The target is a DUF2171 domain-containing protein from Nitrososphaerota.

Target sequence: MTDSVENWESIIHKTVRAKDGHLIGSVDAVDDTAVLISTEGARTHYRIPKHIVESFDGHEVILNAPSVKLERFKGGSAEGFSEIR

Starting binder sequence: SKKWKDLSEDEQFNILVSFNKRAYKAAEEALKELIKKKEYKKFSEKDAEKMRKEMIKNFFKEKGIPEDPELVKLLSSLADIPFDLMMAELKRRQ

Here is the predicted structure of the unmutated complex.
């Protein structure tokens, strides 16, 4: 399985859209397995596995799932370690 | 009337897609109206919460689906995204 993104750190702060075109938010961080995404103000957080990322064109990250399917990835920690809190 | 848990996976998915489109549309239209009327400076998080709750209530009425606690929770969670985005844009203009 090849990476959909050549430089994962380049996606930080970039806009995230679901497969259905709906705006989700922006990238807060990337770790070894996932991308952390939040709405502005960090009220809602998602921990999205990297294999769900379909593409990055330099300004937008496109996910390979429609927005309604992302609920399973909703988390409470912007740090990517929900068990710390 | 059909209970949420008795619906097929396809029927459940279509209901969620339908609601999600409604939530994004509602947030977009609310944003446009608040900007047009220059009322965005007084629009609070509490106002947004009230709008989300009323939208969810109206969705159940229009679909004729009995309120299921799991479904209410899920719809509320789905609505958070478009309304948070709306609130962020409104706050940027303040």
């Amino acid at each position: 399985m090849t990476d959909s993104v050549e430089n994962w750190e380049s996606i930080i702060h970039k806009t995230v859209r679901a497969k259905d075109g709906h705006l989700i938010g922006s990238v807060d961080a990337v770790d070894d397995t996932a991308v952390l995404i939040s709405t502005e103000g960090a009220r809602t957080h998602y921990r999205i596995p990297k294999h769900i990322v379909e593409s990055f064109d330099g300004h937008e990250v496109i996910l390979n799932a429609p927005s309604v399917k992302l609920e399973r990835f909703k988390g409470g920690s912007a740090e990517g370690f929900s068990e710390i809190r | 009337s059909k209970k949420w848990k008795d619906l097929s996976e396809d029927e459940q998915f279509n209901i969620l897609v339908s609601f999600n489109k409604r939530a994004y549309k509602a947030a977009e239209e609310a944003l446009k109206e608040l900007i047009k009327k220059k009322e965005y400076k007084k629009f609070s998080e509490k106002d947004a919460e009230k709008m989300r709750k009323e939208m969810i209530k109206n969705f159940f009425k229009e679909k004729g689906i009995p309120e299921d606690p799991e479904l209410v929770k899920l719809l509320s969670s789905l609505a958070d995204i478009p309304f948070d985005l709306m609130m962020a844009e409104l706050k940027r203009r303040q």

All structures and outcomes here were computed, and none has been tested experimentally.

## Design 1: Y24W+I81A

In the Y24W+I81A variant, predicted recognition of the target was poorer than in the starting design, the initial reference. Tyr24, on the binder's first helix, had rested on target His22 and hydrogen-bonded to the Leu23 backbone. Ile81, on the third helix, had packed against target Ile24, Thr39 and Tyr46. Tryptophan lacks the hydroxyl and alanine covers less surface, so either could explain why no reliable pose emerged.

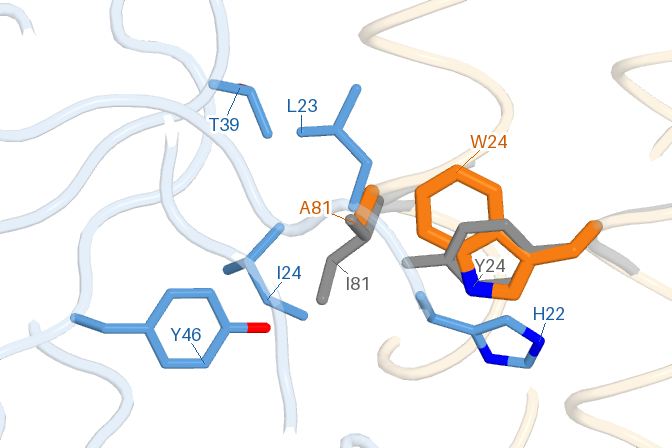
Y24W+I81A overlaid on the reference pose near target His22, Leu23, Ile24 and Tyr46, with old side chains gray, new ones orange and target residues blue. Here and below, any dashes link polar atoms that lie close in one sampled model; the text counts only contacts that most of the models share.

## Design 2: K21T+L85W

Following K21T+L85W, the binder was predicted to bind more weakly, and its placement became uncertain. Binder Lys21 had only grazed target His22, whereas Leu85 had packed on target Leu23. An oversized indole at 85 was the likelier problem, though the mutations were not separated.

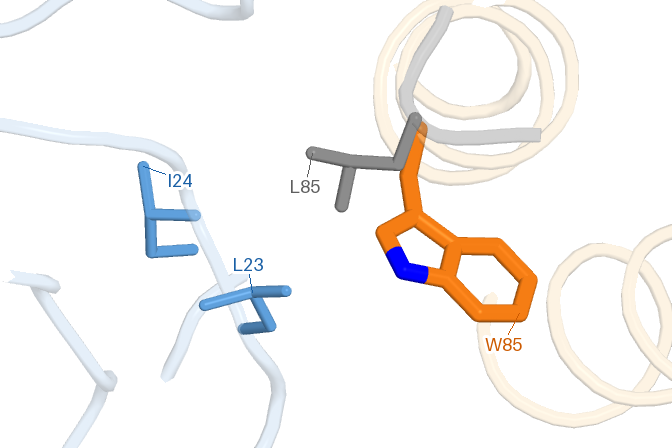
L85W overlaid on the reference pose beside target Leu23 and Ile24.

## Design 3: N20W+D84Y

The modelled outcome of N20W+D84Y for target engagement was a loss. Binder Asn20 had hydrogen-bonded to target His22 and Ser67, while Asp84 had hydrogen-bonded to target Thr39 and formed a salt bridge with Arg43. Large aromatics probably could not reproduce these short polar interactions, and the complex had no dependable geometry.

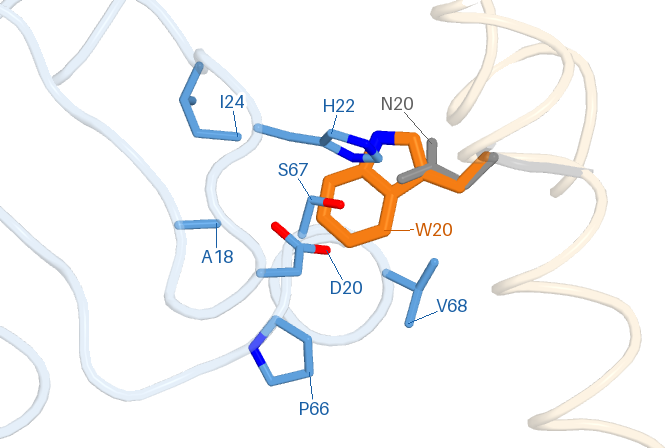
N20W overlaid on the reference pose near target His22, Ser67 and Val68.

## Design 4: F13K+L78V

With F13K+L78V, computed recognition was poorer. Binder Phe13 and Leu78 had both packed on target Val68, with Phe13 also against Lys69 and Leu78 against Glu71. The new lysine risked repulsion from target Lys69, and valine has less reach than leucine. Either might have left the binder without a well-defined position.

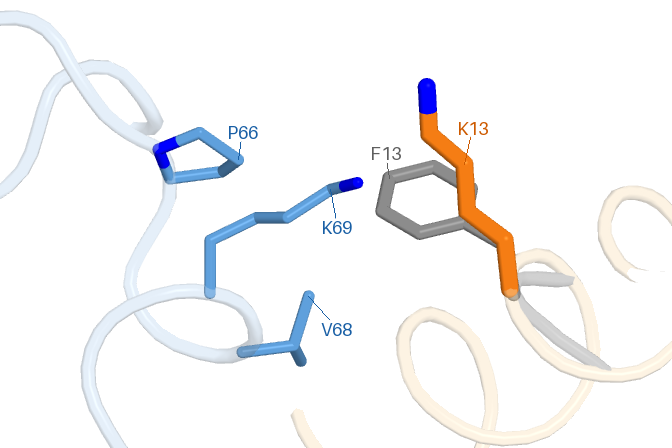
F13K overlaid on the reference pose near target Val68 and Lys69.

## Design 5: L16Y+A88D

After L16Y+A88D, the binder was expected to bind more weakly, and it could not be placed reliably. Binder Leu16 had touched target Val68, and Ala88 had lain against target Glu40. Tyrosine may have crowded the first site, while aspartate may have been repelled by the glutamate at the second.

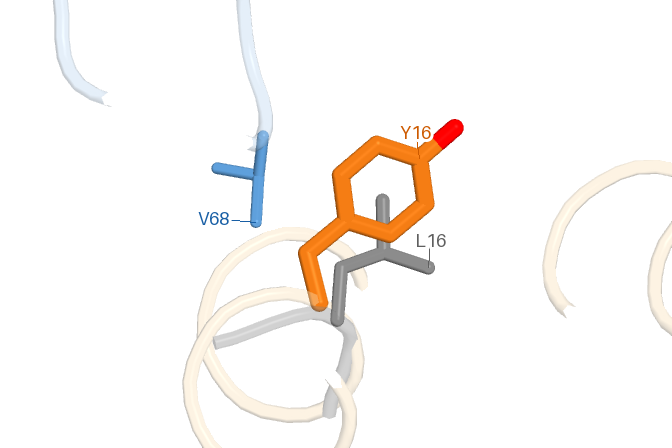
L16Y overlaid on the reference pose beside target Val68.

## Design 6: L78R+L85Y

The predicted result of L78R+L85Y was a loss of engagement. These third-helix leucines had covered target Val68 and Leu23, respectively. Arginine might in principle have paired with target Glu71, but no trustworthy pose appeared. Larger, more polar side chains seemed a poor match for at least one of these nonpolar contacts.

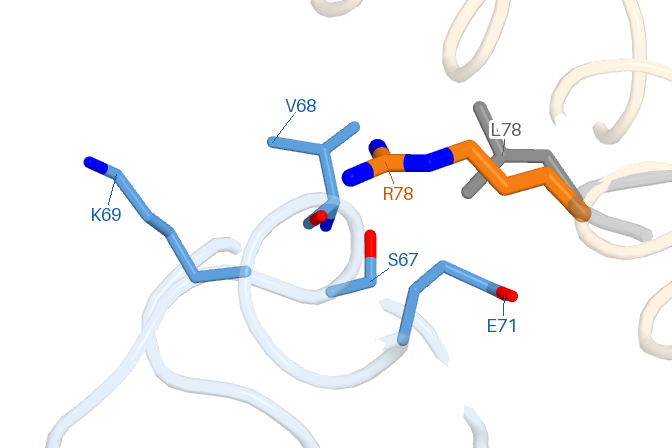
L78R overlaid on the reference pose near target Val68 and Glu71.

## Design 7: V17I+I81T

In the V17I+I81T variant, predicted recognition was far better, and this design became the reference. Binder Ile17 only brushed target Val68, as valine had. Thr81 kept the packing on target Ile24, gave up that on Thr39, and formed hydrogen bonds to Tyr46 and Lys74. Binder Leu85 picked up the contact with target Thr39.

Threonine offers both a methyl group and a hydroxyl, which plausibly suited a site where a hydrophobic residue adjoins polar groups. The contacts pointed to position 81, although a contribution from V17I could not be excluded.

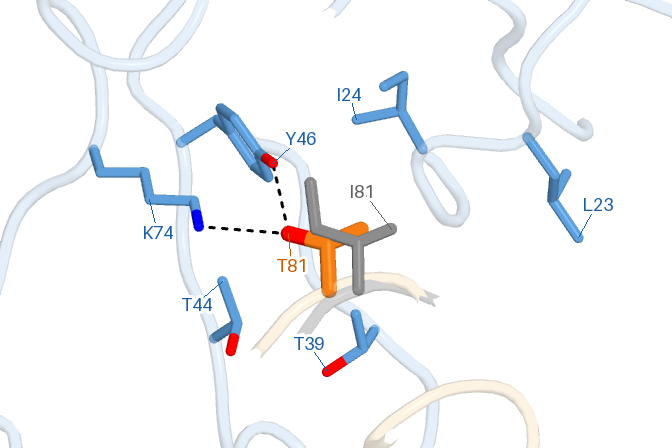
I81T among target Ile24, Thr39, Tyr46 and Lys74.

## Design 8: F13D+A88R

Following F13D+A88R, the binder was predicted to bind much more weakly, with no settled orientation. Aspartate replaced the binder ring that had covered target Val68 and Lys69, and arginine replaced the alanine beside target Glu40. Both new charges looked complementary to their neighbors, but placing a carboxylate against Val68 may have cost more than any pairing returned.

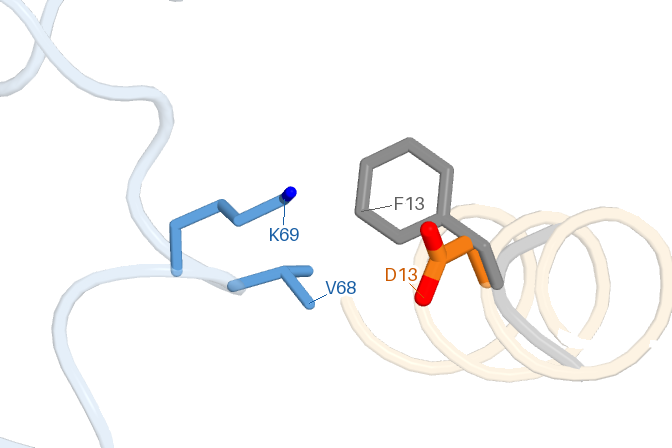
F13D overlaid on the reference pose near target Val68 and Lys69.

## Design 9: E45D+K73L

The computed outcome of E45D+K73L for engagement was essentially no change, so the reference stayed. Neither original binder residue had made a lasting target contact, and Leu73 made none either. Asp45, on the second helix, formed a salt bridge with target Arg43, while the one between binder Arg92 and target Glu40 disappeared. These changes may have offset each other.

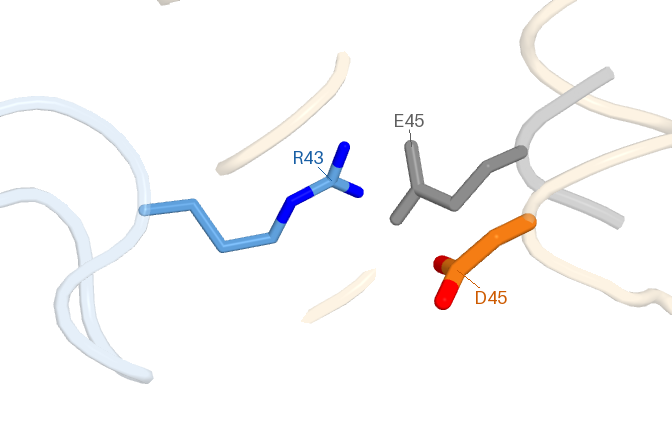
E45D beside target Arg43.

## Design 10: Y24L+T81I

With Y24L+T81I, modelled recognition was far poorer. Leucine removed the binder's aromatic ring at target His22 and its hydrogen bond to the Leu23 backbone. Restoring isoleucine at 81 removed the hydroxyl that had engaged target Tyr46 and Lys74. No credible pose remained, suggesting that hydrophobic packing could not replace the polar bonding at one or both sites.

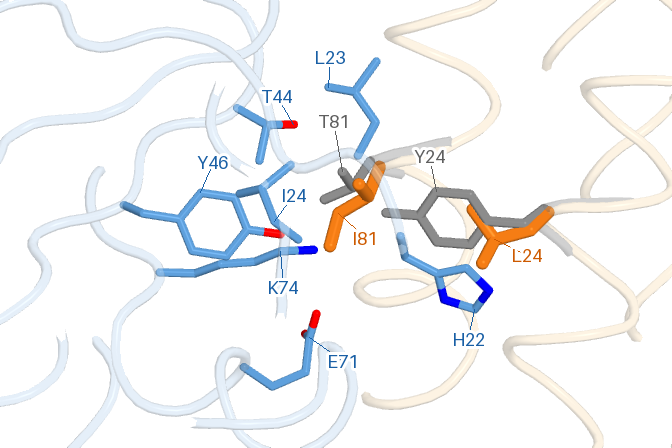
Y24L+T81I overlaid on the reference pose near target His22, Leu23, Tyr46 and Lys74.

## Design 11: S77H+A88L

After S77H+A88L, the binder was expected to bind much more weakly, and its position was unresolved. Binder Ser77 had hydrogen-bonded to target Glu71, made a backbone hydrogen bond with Lys74 and touched Phe81. Histidine may have been too large for that setting. Leucine at 88, meanwhile, offered nothing to the charge of target Glu40.

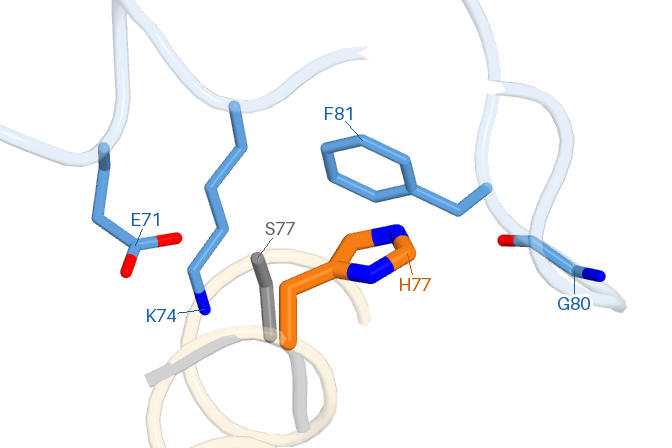
S77H overlaid on the reference pose near target Glu71, Lys74 and Phe81.

## Design 12: T81M+D84E

The predicted effect of T81M+D84E on engagement was a large loss. Methionine could not supply the hydroxyl bonds of binder Thr81. Glutamate kept the charge of Asp84 but lengthened a side chain that had packed on target Thr39, paired with Arg43 and hydrogen-bonded to Thr44. The lack of a convincing pose suggested that this stretch preferred short polar residues.

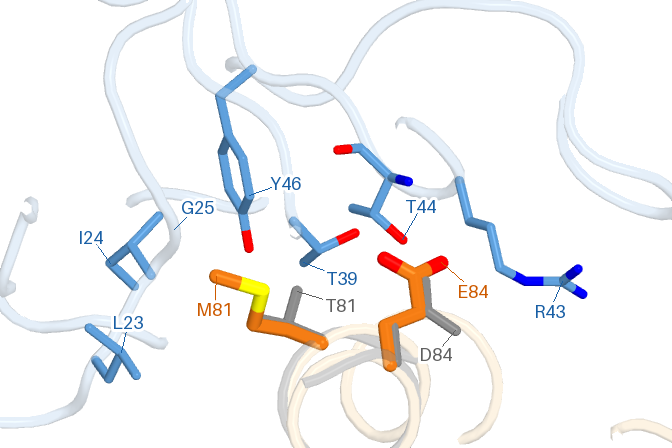
T81M+D84E overlaid on the reference pose near target Thr39, Arg43, Thr44 and Tyr46.

## Design 13: Y24F+E45A

In the Y24F+E45A variant, predicted recognition was far poorer. Binder Phe24 still lay on target His22 but lost both the packing on Leu23 and the hydrogen bond to its backbone. Binder Leu16 also left target Val68, and Asn20 lost its bond to target His22. Position 45 had no persistent target contact before or after, so the missing tyrosine hydroxyl was the most likely cause.

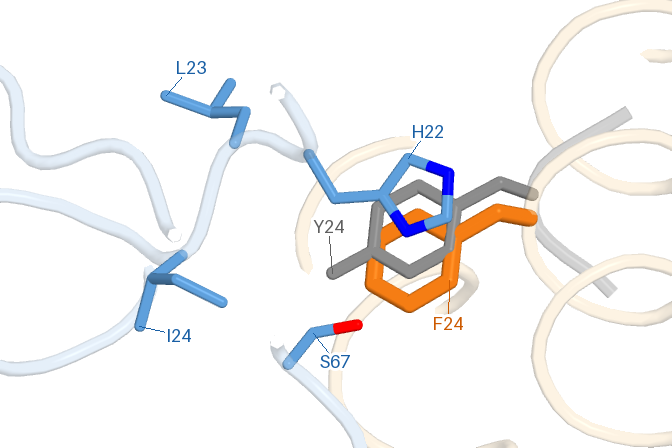
Y24F beside target His22 and Leu23.

## Design 14: N20H+L78Q

Following N20H+L78Q, the binder was predicted to bind much more weakly, and its docking was unreliable. Histidine can form hydrogen bonds, but its ring may not have matched the geometry of binder Asn20 between target His22 and Ser67. Glutamine put a polar amide where Leu78 had covered target Val68. Either change could have been responsible.

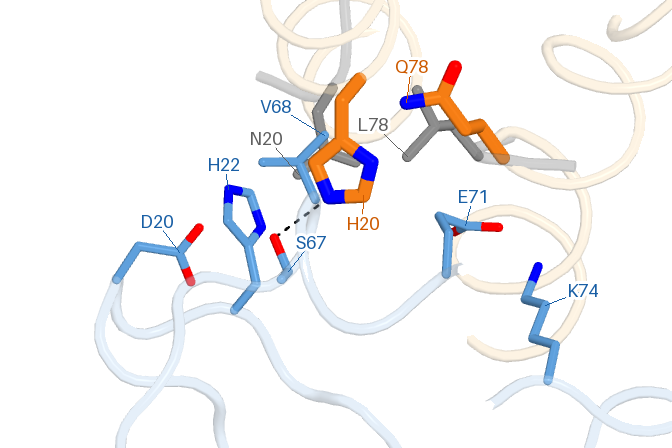
N20H+L78Q near target His22, Ser67, Val68 and Glu71.

## Design 15: L16Y+R92A

The modelled outcome of L16Y+R92A was a large loss of engagement, with no clear binding mode. Tyrosine again replaced the binder leucine at target Val68, and alanine removed the salt bridge from Arg92 to target Glu40. Design 9 had lost that bridge at no net cost, albeit while gaining another. Together with design 5, this cast more suspicion on the bulk of Tyr16.

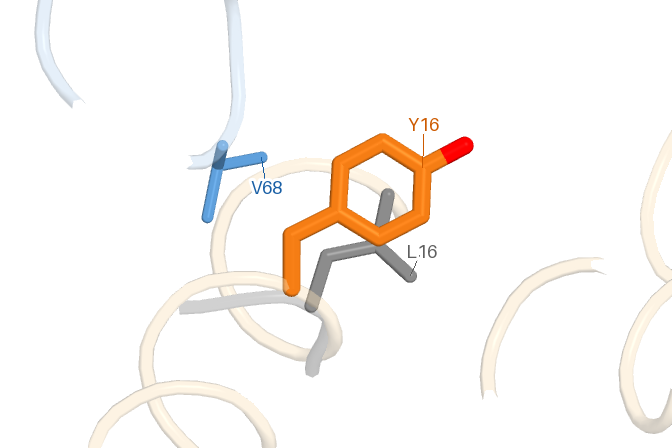
L16Y overlaid on the reference pose next to target Val68.

## Design 16: F13L+A88R

With F13L+A88R, predicted recognition was better, and the design became the new reference. Binder Leu13 kept the contact with target Lys69 but not Val68, from which Leu16 and Asn20 also withdrew. Arg88 packed along target Glu40 and reached a new hydrogen bond with Ser26, which may have outweighed the lost packing.

Design 8 differed from this one only at position 13, so leucine was strongly favored over aspartate there. Whether leucine itself improved on phenylalanine remained open.

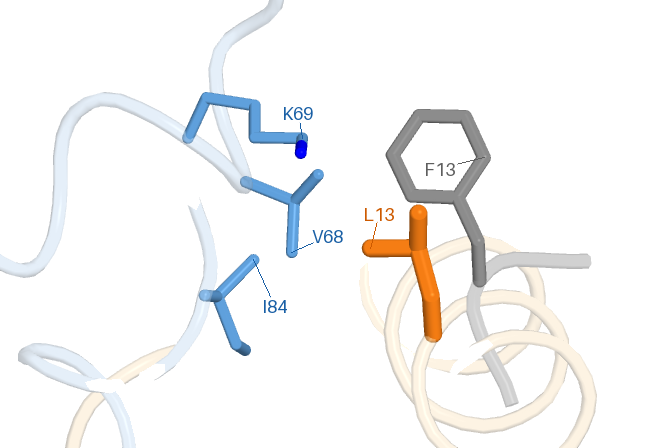
F13L near target Val68, Lys69 and Ile84.

## Design 17: S77V+K91R

After S77V+K91R, the binder was expected to bind much more weakly. Binder Val77 kept the backbone hydrogen bond with target Lys74 and packed on the target's Glu71 and Ser77, but could no longer hydrogen-bond to Glu71. Arg91 only skimmed target Glu40, where lysine had made no stable contact. Binder Asn20 regained its contact with target Val68, while binder Glu70 came near the like-charged target Glu83. The lost hydroxyl and this repulsion were both plausible causes.

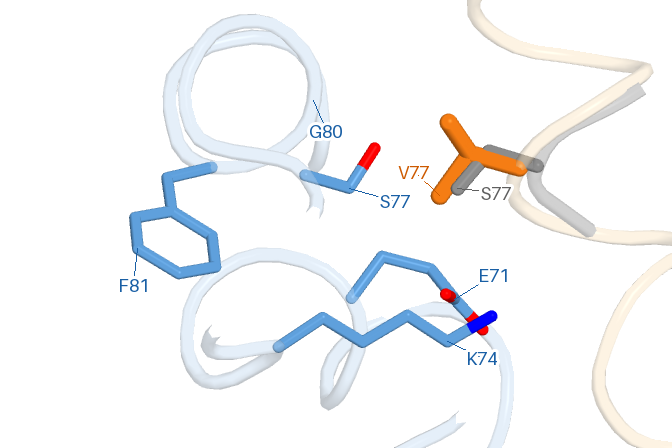
S77V near target Glu71, Lys74, Ser77 and Phe81.

## Design 18: Y24H+L85I

The predicted outcome of Y24H+L85I for engagement was a large loss. Binder Ile85 touched target Leu23, Ile24 and Thr39 just as leucine had. His24 stayed on target His22 but no longer hydrogen-bonded to the Leu23 backbone, probably because it is shorter than tyrosine. This echoed design 13, although a cost from the branching of isoleucine could not be ruled out.

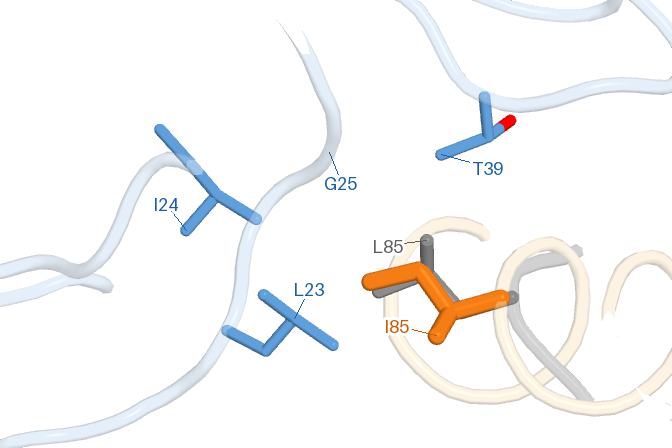
L85I against target Leu23, Ile24 and Thr39.

## What this target wants

The best binder was design 16, carrying F13L+V17I+I81T+A88R. It had a confidently modelled interface and was predicted to bind far better than the starting design.

Final sequence: SKKWKDLSEDEQLNILISFNKRAYKAAEEALKELIKKKEYKKFSEKDAEKMRKEMIKNFFKEKGIPEDPELVKLLSSLADTPFDLMMRELKRRQ

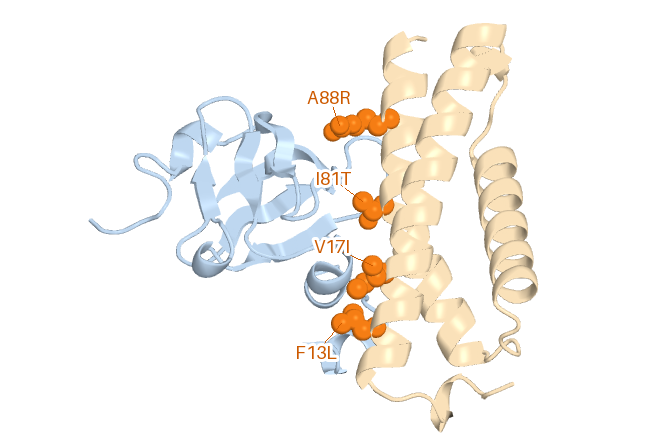
The final complex, with the target pale blue, the binder pale orange and side chains that differ from the start shown as orange spheres.

Mutations always came in pairs, so preferences at single positions were mostly inferred. The predictions favored well-placed polar groups on the binder's first and third helices. Tyr24 supplied a ring for target His22 and a hydroxyl for the Leu23 backbone, and every design replacing it fared worse. Short polar side chains suited the other hydrogen-bonding sites: Asn20 for target Ser67, Ser77 for target Glu71, Thr81 for target Tyr46 and Lys74, and Asp84 for target Thr44.

Around these, the predictions favored medium-sized aliphatic residues. Binder Ile17 and Leu78 covered target Val68, Leu13 met target Lys69, Leu16 met target Ile84, Leu74 lay on target Gly80 and Phe81, and Leu85 covered target Leu23, Ile24 and Thr39. Arginines suited the end of the third helix, where Arg88 reached target Ser26 and Arg92 paired with target Glu40.

The predictions argued against charge at binder position 13, polar or shorter residues at 78, aromatic bulk at 16, 20 and 85, and a longer side chain at 84. Above all, they favored keeping the hydroxyls at 24, 77 and 81.